# A helical minibinder against NADH-quinone oxidoreductase subunit E

The surface covered by this binder on NADH-quinone oxidoreductase subunit E consists mainly of two helices and their connecting loop, with nonpolar and aromatic side chains in the middle and charged ones at the rim. The 82-residue minibinder laid its second helix across this patch, while its first helix reached the loop.

Target sequence: MKGKEEQFSFTSENLKKAKKFIEVYPKGKEGSAVMPLLYLVQEQCGWVPEPAMCYVADMLHIPHIRVYEVANFYTMYNLKPVGKYLIRVCRTTPCWLCSSEEILNTFKKKLGINIGETTKNNLFTLKEVECFGACVNAPVVQINNDFYENLTPEKVESIIAELSNK

Starting binder: GLRRMLREVRRMQRDAEDLVKRLVRLWEEVEREAKKIGDKGSVRYMRLRFIQERIELSISIILIIQMQLEQMEKQLESMIRQ

A model of the two together, with the target as the first chain:
Amino acid sequence: MKGKEEQFSFTSENLKKAKKFIEVYPKGKEGSAVMPLLYLVQEQCGWVPEPAMCYVADMLHIPHIRVYEVANFYTMYNLKPVGKYLIRVCRTTPCWLCSSEEILNTFKKKLGINIGETTKNNLFTLKEVECFGACVNAPVVQINNDFYENLTPEKVESIIAELSNK
Amino acid sequence: GLRRMLREVRRMQRDAEDLVKRLVRLWEEVEREAKKIGDKGSVRYMRLRFIQERIELSISIILIIQMQLEQMEKQLESMIRQ
């Protein structure tokens, strides 16, 4: 994909969901589905890229500017790029600080990126968070909607390998 | 416990689905009343359209809530299988 224009399409599962959402609205009001469709884009991609806005506009047969306006008006939409897998490394204290730092450094080393960066293949974005909650089993990492607890460098490498091959 | 939470999430999923259907039916009822009005510039017509616009927005919000409930369900199912 590097060196080519980025394009968007829903997965087959999400396309089925999108069509169901559109069908819910009264006839002639299908354009109102722009909100749940943009949210579905964000569930799939972690953010709302402009190609996805165009895709949604074409699907709903509404002006591209209309979709752009909705995406910018509501703060729930993330308009900044993230990779397919958003890795959030928890550095919540107190007794495991060195272990959380080791886990973060393992991600940095194996992915070749720093905090706030995305890999060149747009697969991984690395972020640091202060807290997932009051009482978590450190080291804890969240990748999209999944939690990984009691991590070791070896397990981190396994996770990266597994997700890279999907 | 976790199974009771899962049952509650699934109940809310059904309730959200029902609420969407009820909102669509209400929209249609308002539409039938709006069609009886000859003067599309009247305050009565504008009030009926305002209600329909609130319904349309409410449907959109509930569909997003349904996606959130699906994520909650998936998390609870995963925790129970552990």
């Amino acid at each position: 994909m590097k060196g080519k224009e980025e394009q968007f399409s829903f997965t087959s599962e999400n396309l089925k969901k999108a069509k169901k959402f559109i069908e819910v609205y009264p006839k002639g009001k299908e354009g109102s589905a722009v909100m749940p469709l943009l949210y579905l884009v964000q569930e799939q991609c972690g953010w709302v890229p402009e190609p996805a806005m165009c895709y949604v506009a074409d699907m709903l047969h509404i002006p591209h500017i209309r979709v752009y306006e909705v995406a910018n008006f509501y703060t729930m939409y993330n308009l900044k790029p993230v990779g397919k897998y958003l890795i959030r490394v928890c550095r919540t204290t107190p007794c495991w600080l060195c272990s959380s730092e080791e886990i973060l450094n393992t991600f940095k080393k194996k992915l070749g990126i720093n905090i706030g960066e995305t890999t060149k293949n747009n697969l991984f974005t690395l972020k640091e968070v202060e807290c997932f909650g009051a009482c978590v089993n450190a080291p804890v990492v969240q990748i999209n909607n999944d939690f990984y607890e009691n991590l070791t460098p070896e397990k981190v490498e396994s996770i990266i390998a597994e997700l890279s091959n999907k | 416990g976790l199974r009771r939470m899962l049952r509650e999430v699934r109940r809310m999923q059904r309730d959200a689905e029902d609420l969407v259907k009820r909102l669509v039916r209400l929209w249609e009822e308002v539409e039938r009343e709006a069609k009886k009005i000859g003067d599309k510039g009247s305050v009565r017509y504008m009030r009926l359209r305002f209600i329909q616009e609130r319904i349309e927005l409410s449907i959109s919000i509930i569909l997003i809530i349904q996606m959130q409930l699906e994520q909650m369900e998936k998390q609870l199912e995963s925790m129970i299988r552990q």

Every structure and outcome described here was computed, and none rests on a binding measurement. Each round altered the binder and compared the result with the working design, the best found up to that point.

## Round 1: W27D/E56H/I59L

W27D/E56H/I59L came out behind the starting design in the prediction. Binder W27 had rested against target P26 and K29, whereas aspartate only grazed P26. H56 reached target Y25 and P26 as well as K29, and L59 stayed on Y25, but binder Q68 lost its hydrogen bond to target Y39. Removing the broad tryptophan ring may have been costly, although the substitutions were not separated.

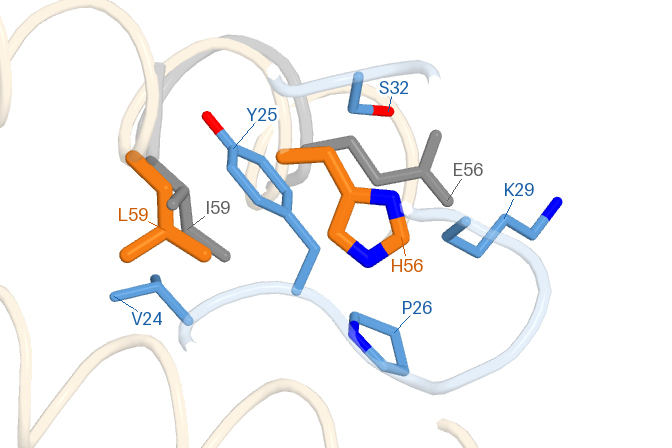
E56H/I59L near target Y25, P26 and K29, with old side chains in gray, new ones in orange and target residues in blue. These views use one predicted model apiece and draw its polar contacts as dashes; a bond that most other predictions lack is treated as absent in the text.

## Round 2: L63M

With L63M, predicted binding was weaker. Leucine, on the second helix, sat among target F21, Y25 and P36. Methionine kept these partners and added target V24, but neighboring binder I64 lost touch with P36. The branched, less flexible leucine may have fitted this hollow better.

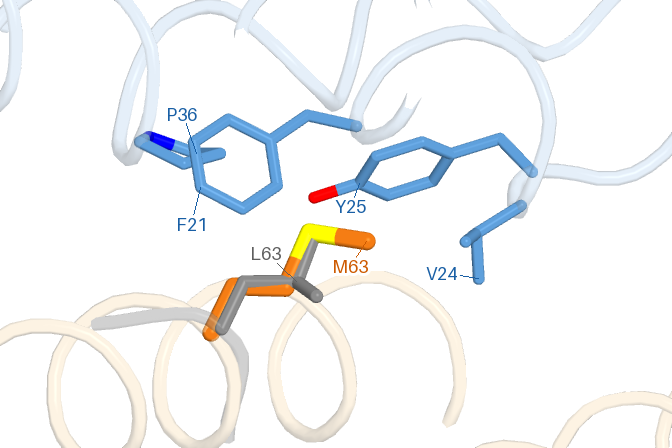
L63M beside target F21, V24, Y25 and P36.

## Round 3: Q68R

Q68R was predicted to be advantageous and entered the working design. Arginine preserved glutamine's hydrogen bond to target Y39 and also lay against that residue, suggesting that a longer side chain could use the tyrosine's nonpolar surface too. Elsewhere, binder R49 was no longer near the like-charged target K29.

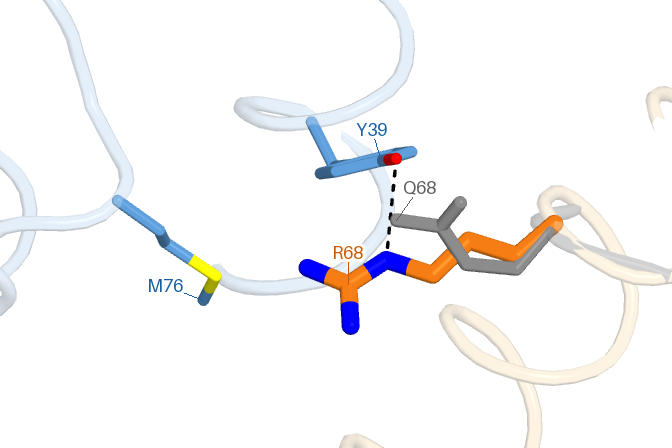
Q68R with target Y39 and M76.

## Round 4: S60V/E70Q

S60V/E70Q was expected to be a far weaker binder, and no reliable pose emerged. Binder S60 had hydrogen-bonded to target Y25 and the backbone of S32 while touching M35. Valine lacks the hydroxyl and adds a branch, which may have crowded the site. E70Q also removed the charge behind a salt bridge to target K17.

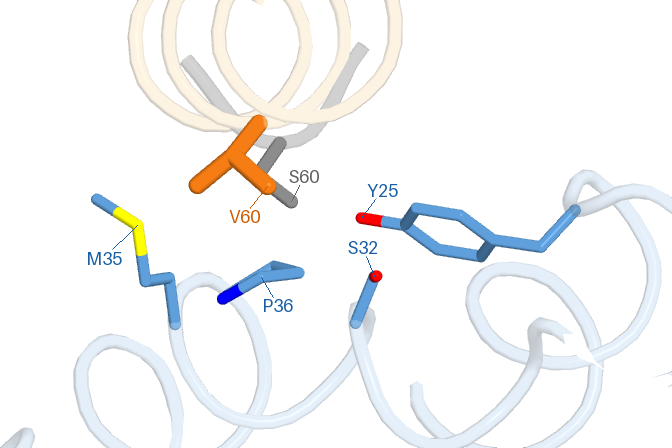
S60V laid onto the earlier design's pose, near target Y25, S32, M35 and P36.

## Round 5: I64W

On its own, I64W was predicted to be severely damaging. Isoleucine had nestled among target M35, P36, Y39 and M76 at the center of the interface. The variant could not be placed with confidence, probably because the rigid indole was too large for that space.

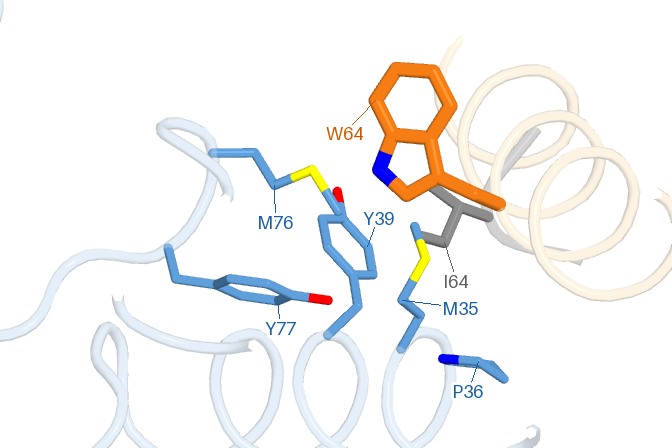
I64W among target M35, P36, Y39, M76 and Y77.

## Round 6: E56D/S60T/R68S

E56D/S60T/R68S fell far behind in the prediction and gave no dependable pose. It shortened the side chains that had met target K29 and Y39, and added a methyl group at binder position 60. Threonine retains a hydroxyl, so crowding was again plausible, but any of the substitutions could have contributed.

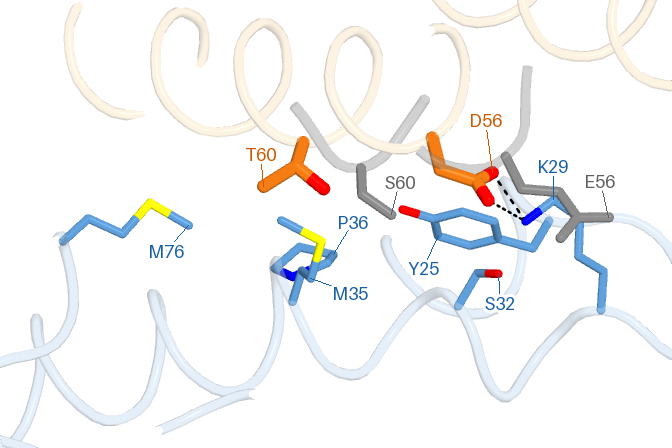
S60T/E56D near target Y25, K29, S32 and M35.

## Round 7: S60G/R68K/E70W

S60G/R68K/E70W left predicted binding about the same and was not adopted. G60 hydrogen-bonded to target Y25 through its backbone, and K68 kept the bond to Y39. W70 merely brushed target E13 and K17, giving up both the salt bridge and a nearby like charge. In this combination the serine hydroxyl was dispensable, suggesting that small size mattered more at position 60.

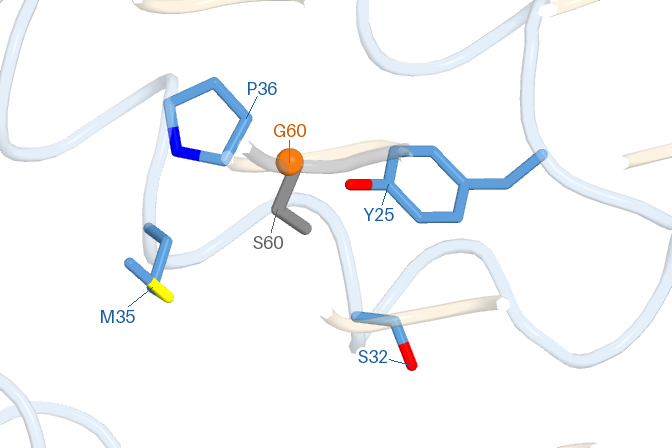
S60G beside target Y25, S32, M35 and P36.

## Round 8: W27D/M67Y

W27D/M67Y was expected to reduce affinity. D27 retained contact with target P26 but not K29. Binder M67 had touched target F21, P36, Y39 and L40; tyrosine left P36 and extended toward K17 and E43. Binder E70 lost its salt bridge to K17, and Q71 its hydrogen bond to E43. The ring may have disturbed these polar pairs, though W27D could also explain the decline.

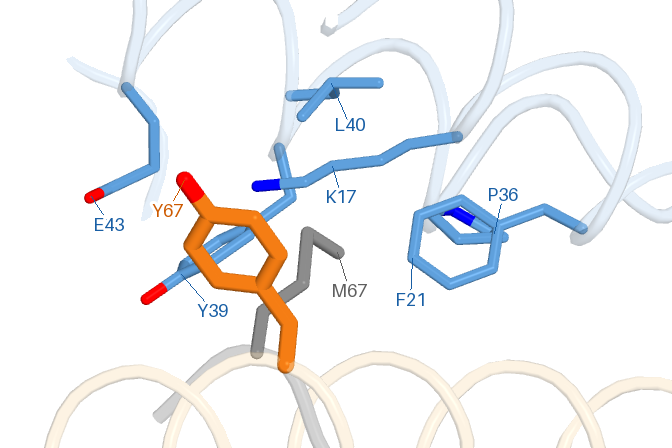
M67Y with target K17, F21, Y39, L40 and E43.

## Round 9: R68K

R68K was predicted to be tolerated, with no clear gain, so arginine stayed. Lysine likewise hydrogen-bonded to target Y39 and rested against it, implying that either long, basic side chain could serve. Binder R49 returned to the vicinity of target K29 without an evident penalty.

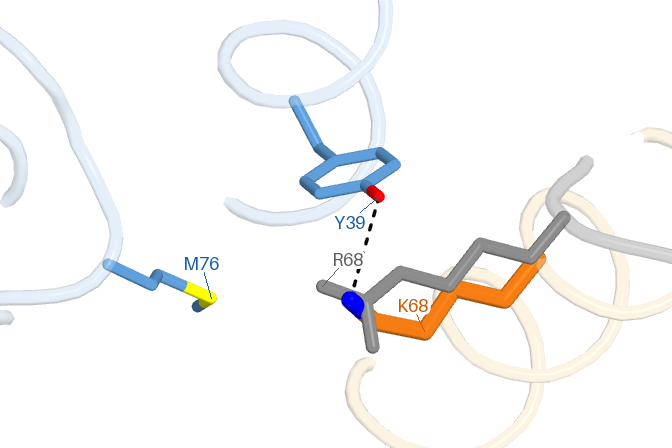
R68K beside target Y39 and M76.

## Round 10: W27Y/I59W

Predicted binding was much weaker for W27Y/I59W. Y27 kept target P26 and K29 as partners and hydrogen-bonded to the latter. W59 spread from target Y25 onto P26 and K29, and binder E56 gained a salt bridge to K29, while L57 lost contact with target M35. Extra bulk against the loop may have shifted the helix, but the contacts did not account for so large a drop.

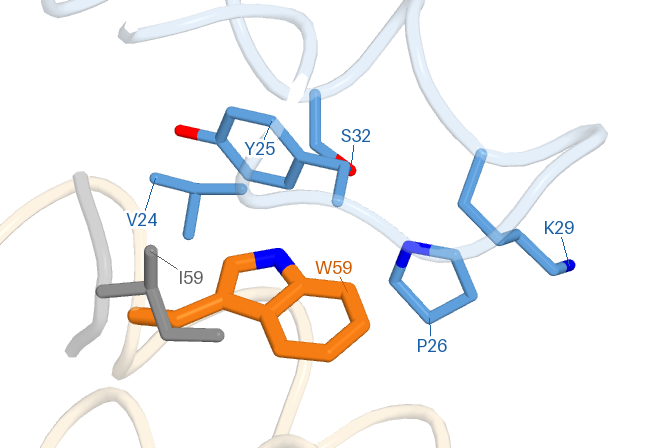
I59W near target Y25, P26 and K29.

## Round 11: I64M/E70I/Q71F

I64M/E70I/Q71F came out far behind in the prediction. M64 touched the same target residues as isoleucine. I70 made no lasting contact, and F71 exchanged a hydrogen bond to target E43 for contact with N145. Greasy side chains may have suited this charged rim poorly, although round 7 had absorbed the loss of E70, and a poorer fit at position 64 remained possible.

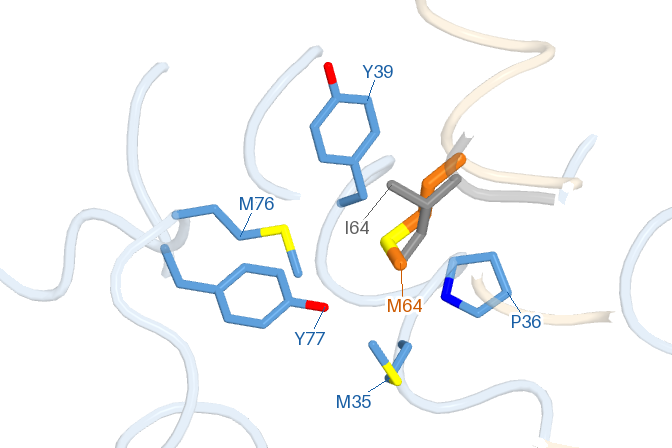
I64M among target M35, P36, Y39 and M76.

## Round 12: W27D/S60I

W27D/S60I was expected to reduce affinity sharply, and its pose was uncertain. Earlier variants carrying W27D had still docked, which pointed toward position 60. Like valine and threonine, isoleucine branches close to the backbone, where target Y25, S32 and M35 apparently left little room.

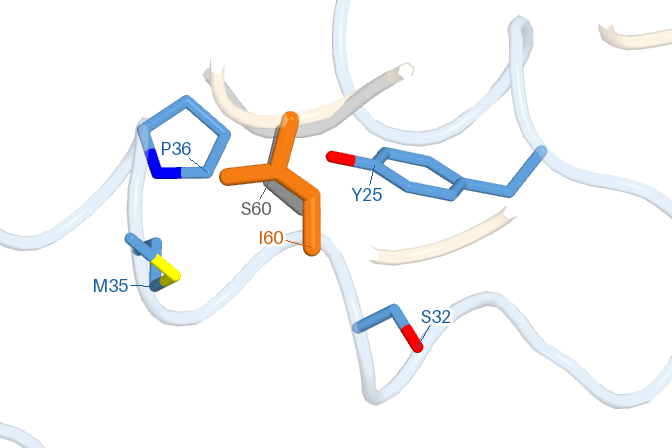
S60I laid onto the earlier design's pose, near target Y25, S32, M35 and P36.

## Round 13: M67I/Q71R/K74R

M67I/Q71R/K74R came out ahead in the prediction and became the working design. I67 held on to target F21, Y39 and L40, trading P36 for E43. R71 formed a salt bridge with target E43, where glutamine had offered a hydrogen bond, and also bonded to N145. R74 paired with target E13, though it remained near the like-charged K17. Better charge matching was a plausible cause, but no substitution was tested alone.

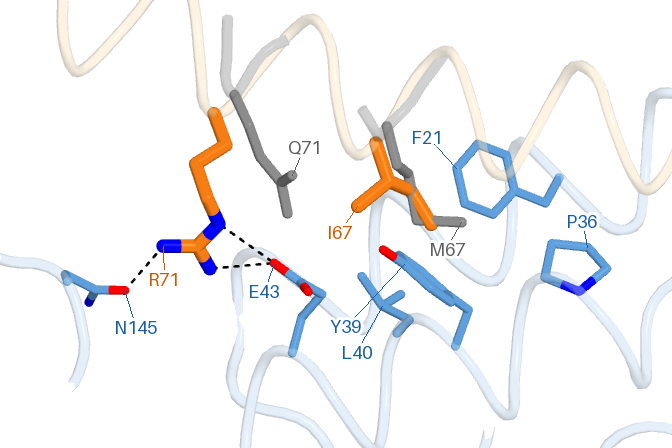
M67I/Q71R with target F21, Y39, L40, E43 and N145.

## Round 14: E28Y/I61F

E28Y/I61F was expected to enhance affinity, and both substitutions were carried forward. Neither original residue had made steady contact. On the first helix, Y28 leaned against target P26 and hydrogen-bonded to the backbone of K27; on the second, F61 reached target M35 and Y74. The rings appeared to extend the interface over unused surface.

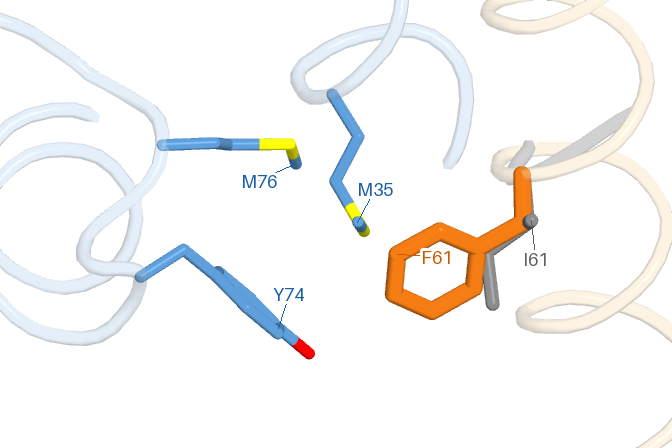
I61F near target M35, Y74 and M76, with the old binder laid onto the new pose.

## Round 15: M5A/F61M

M5A/F61M made no clear difference to predicted binding and was not kept. Binder position 5 had no steady target contact before or after, while M61 gave up phenylalanine's contacts with target M35 and Y74. This hinted that Y28 had supplied more of the preceding gain, without proving it.

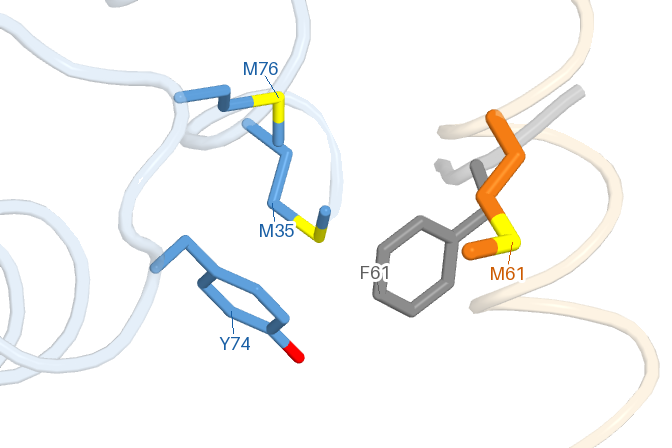
F61M beside target M35, Y74 and M76.

## What the target wants from a binder

The best design combined E28Y/I61F/M67I/Q68R/Q71R/K74R. It had a confidently modelled interface and was expected to be a far stronger binder than the starting design.

Final binder: GLRRMLREVRRMQRDAEDLVKRLVRLWYEVEREAKKIGDKGSVRYMRLRFIQERIELSISFILIIQIRLERMERQLESMIRQ

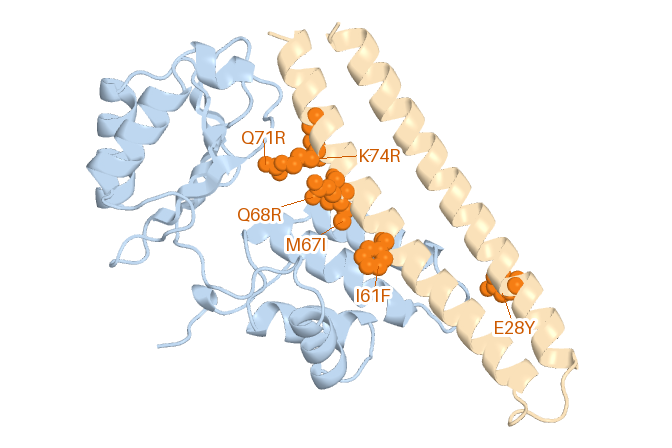
The final complex, with the target in pale blue, the binder in pale orange and side chains that differ from the start as orange spheres.

The predictions favored medium-sized aliphatic side chains at binder positions 59, 63, 64 and 67, covering target F21, Y25, M35, P36, Y39 and L40, with serine or glycine at position 60. Around this core, they favored arginine or lysine at 68 against target Y39, arginines at 71 and 74 facing target E43 and E13, and aromatic rings at 27 and 28 over target P26. Position 61 appeared more forgiving.

The clearest substitutions to avoid were tryptophan at 64 and, less severely, methionine at 63. Branched residues at 60, aspartate at 27 and large rings at 59, 67 or 71 also accompanied weaker predicted binding, though only in combinations. Overall, the predictions favored keeping the snug center compact and adding complementary charges and rings around its edge.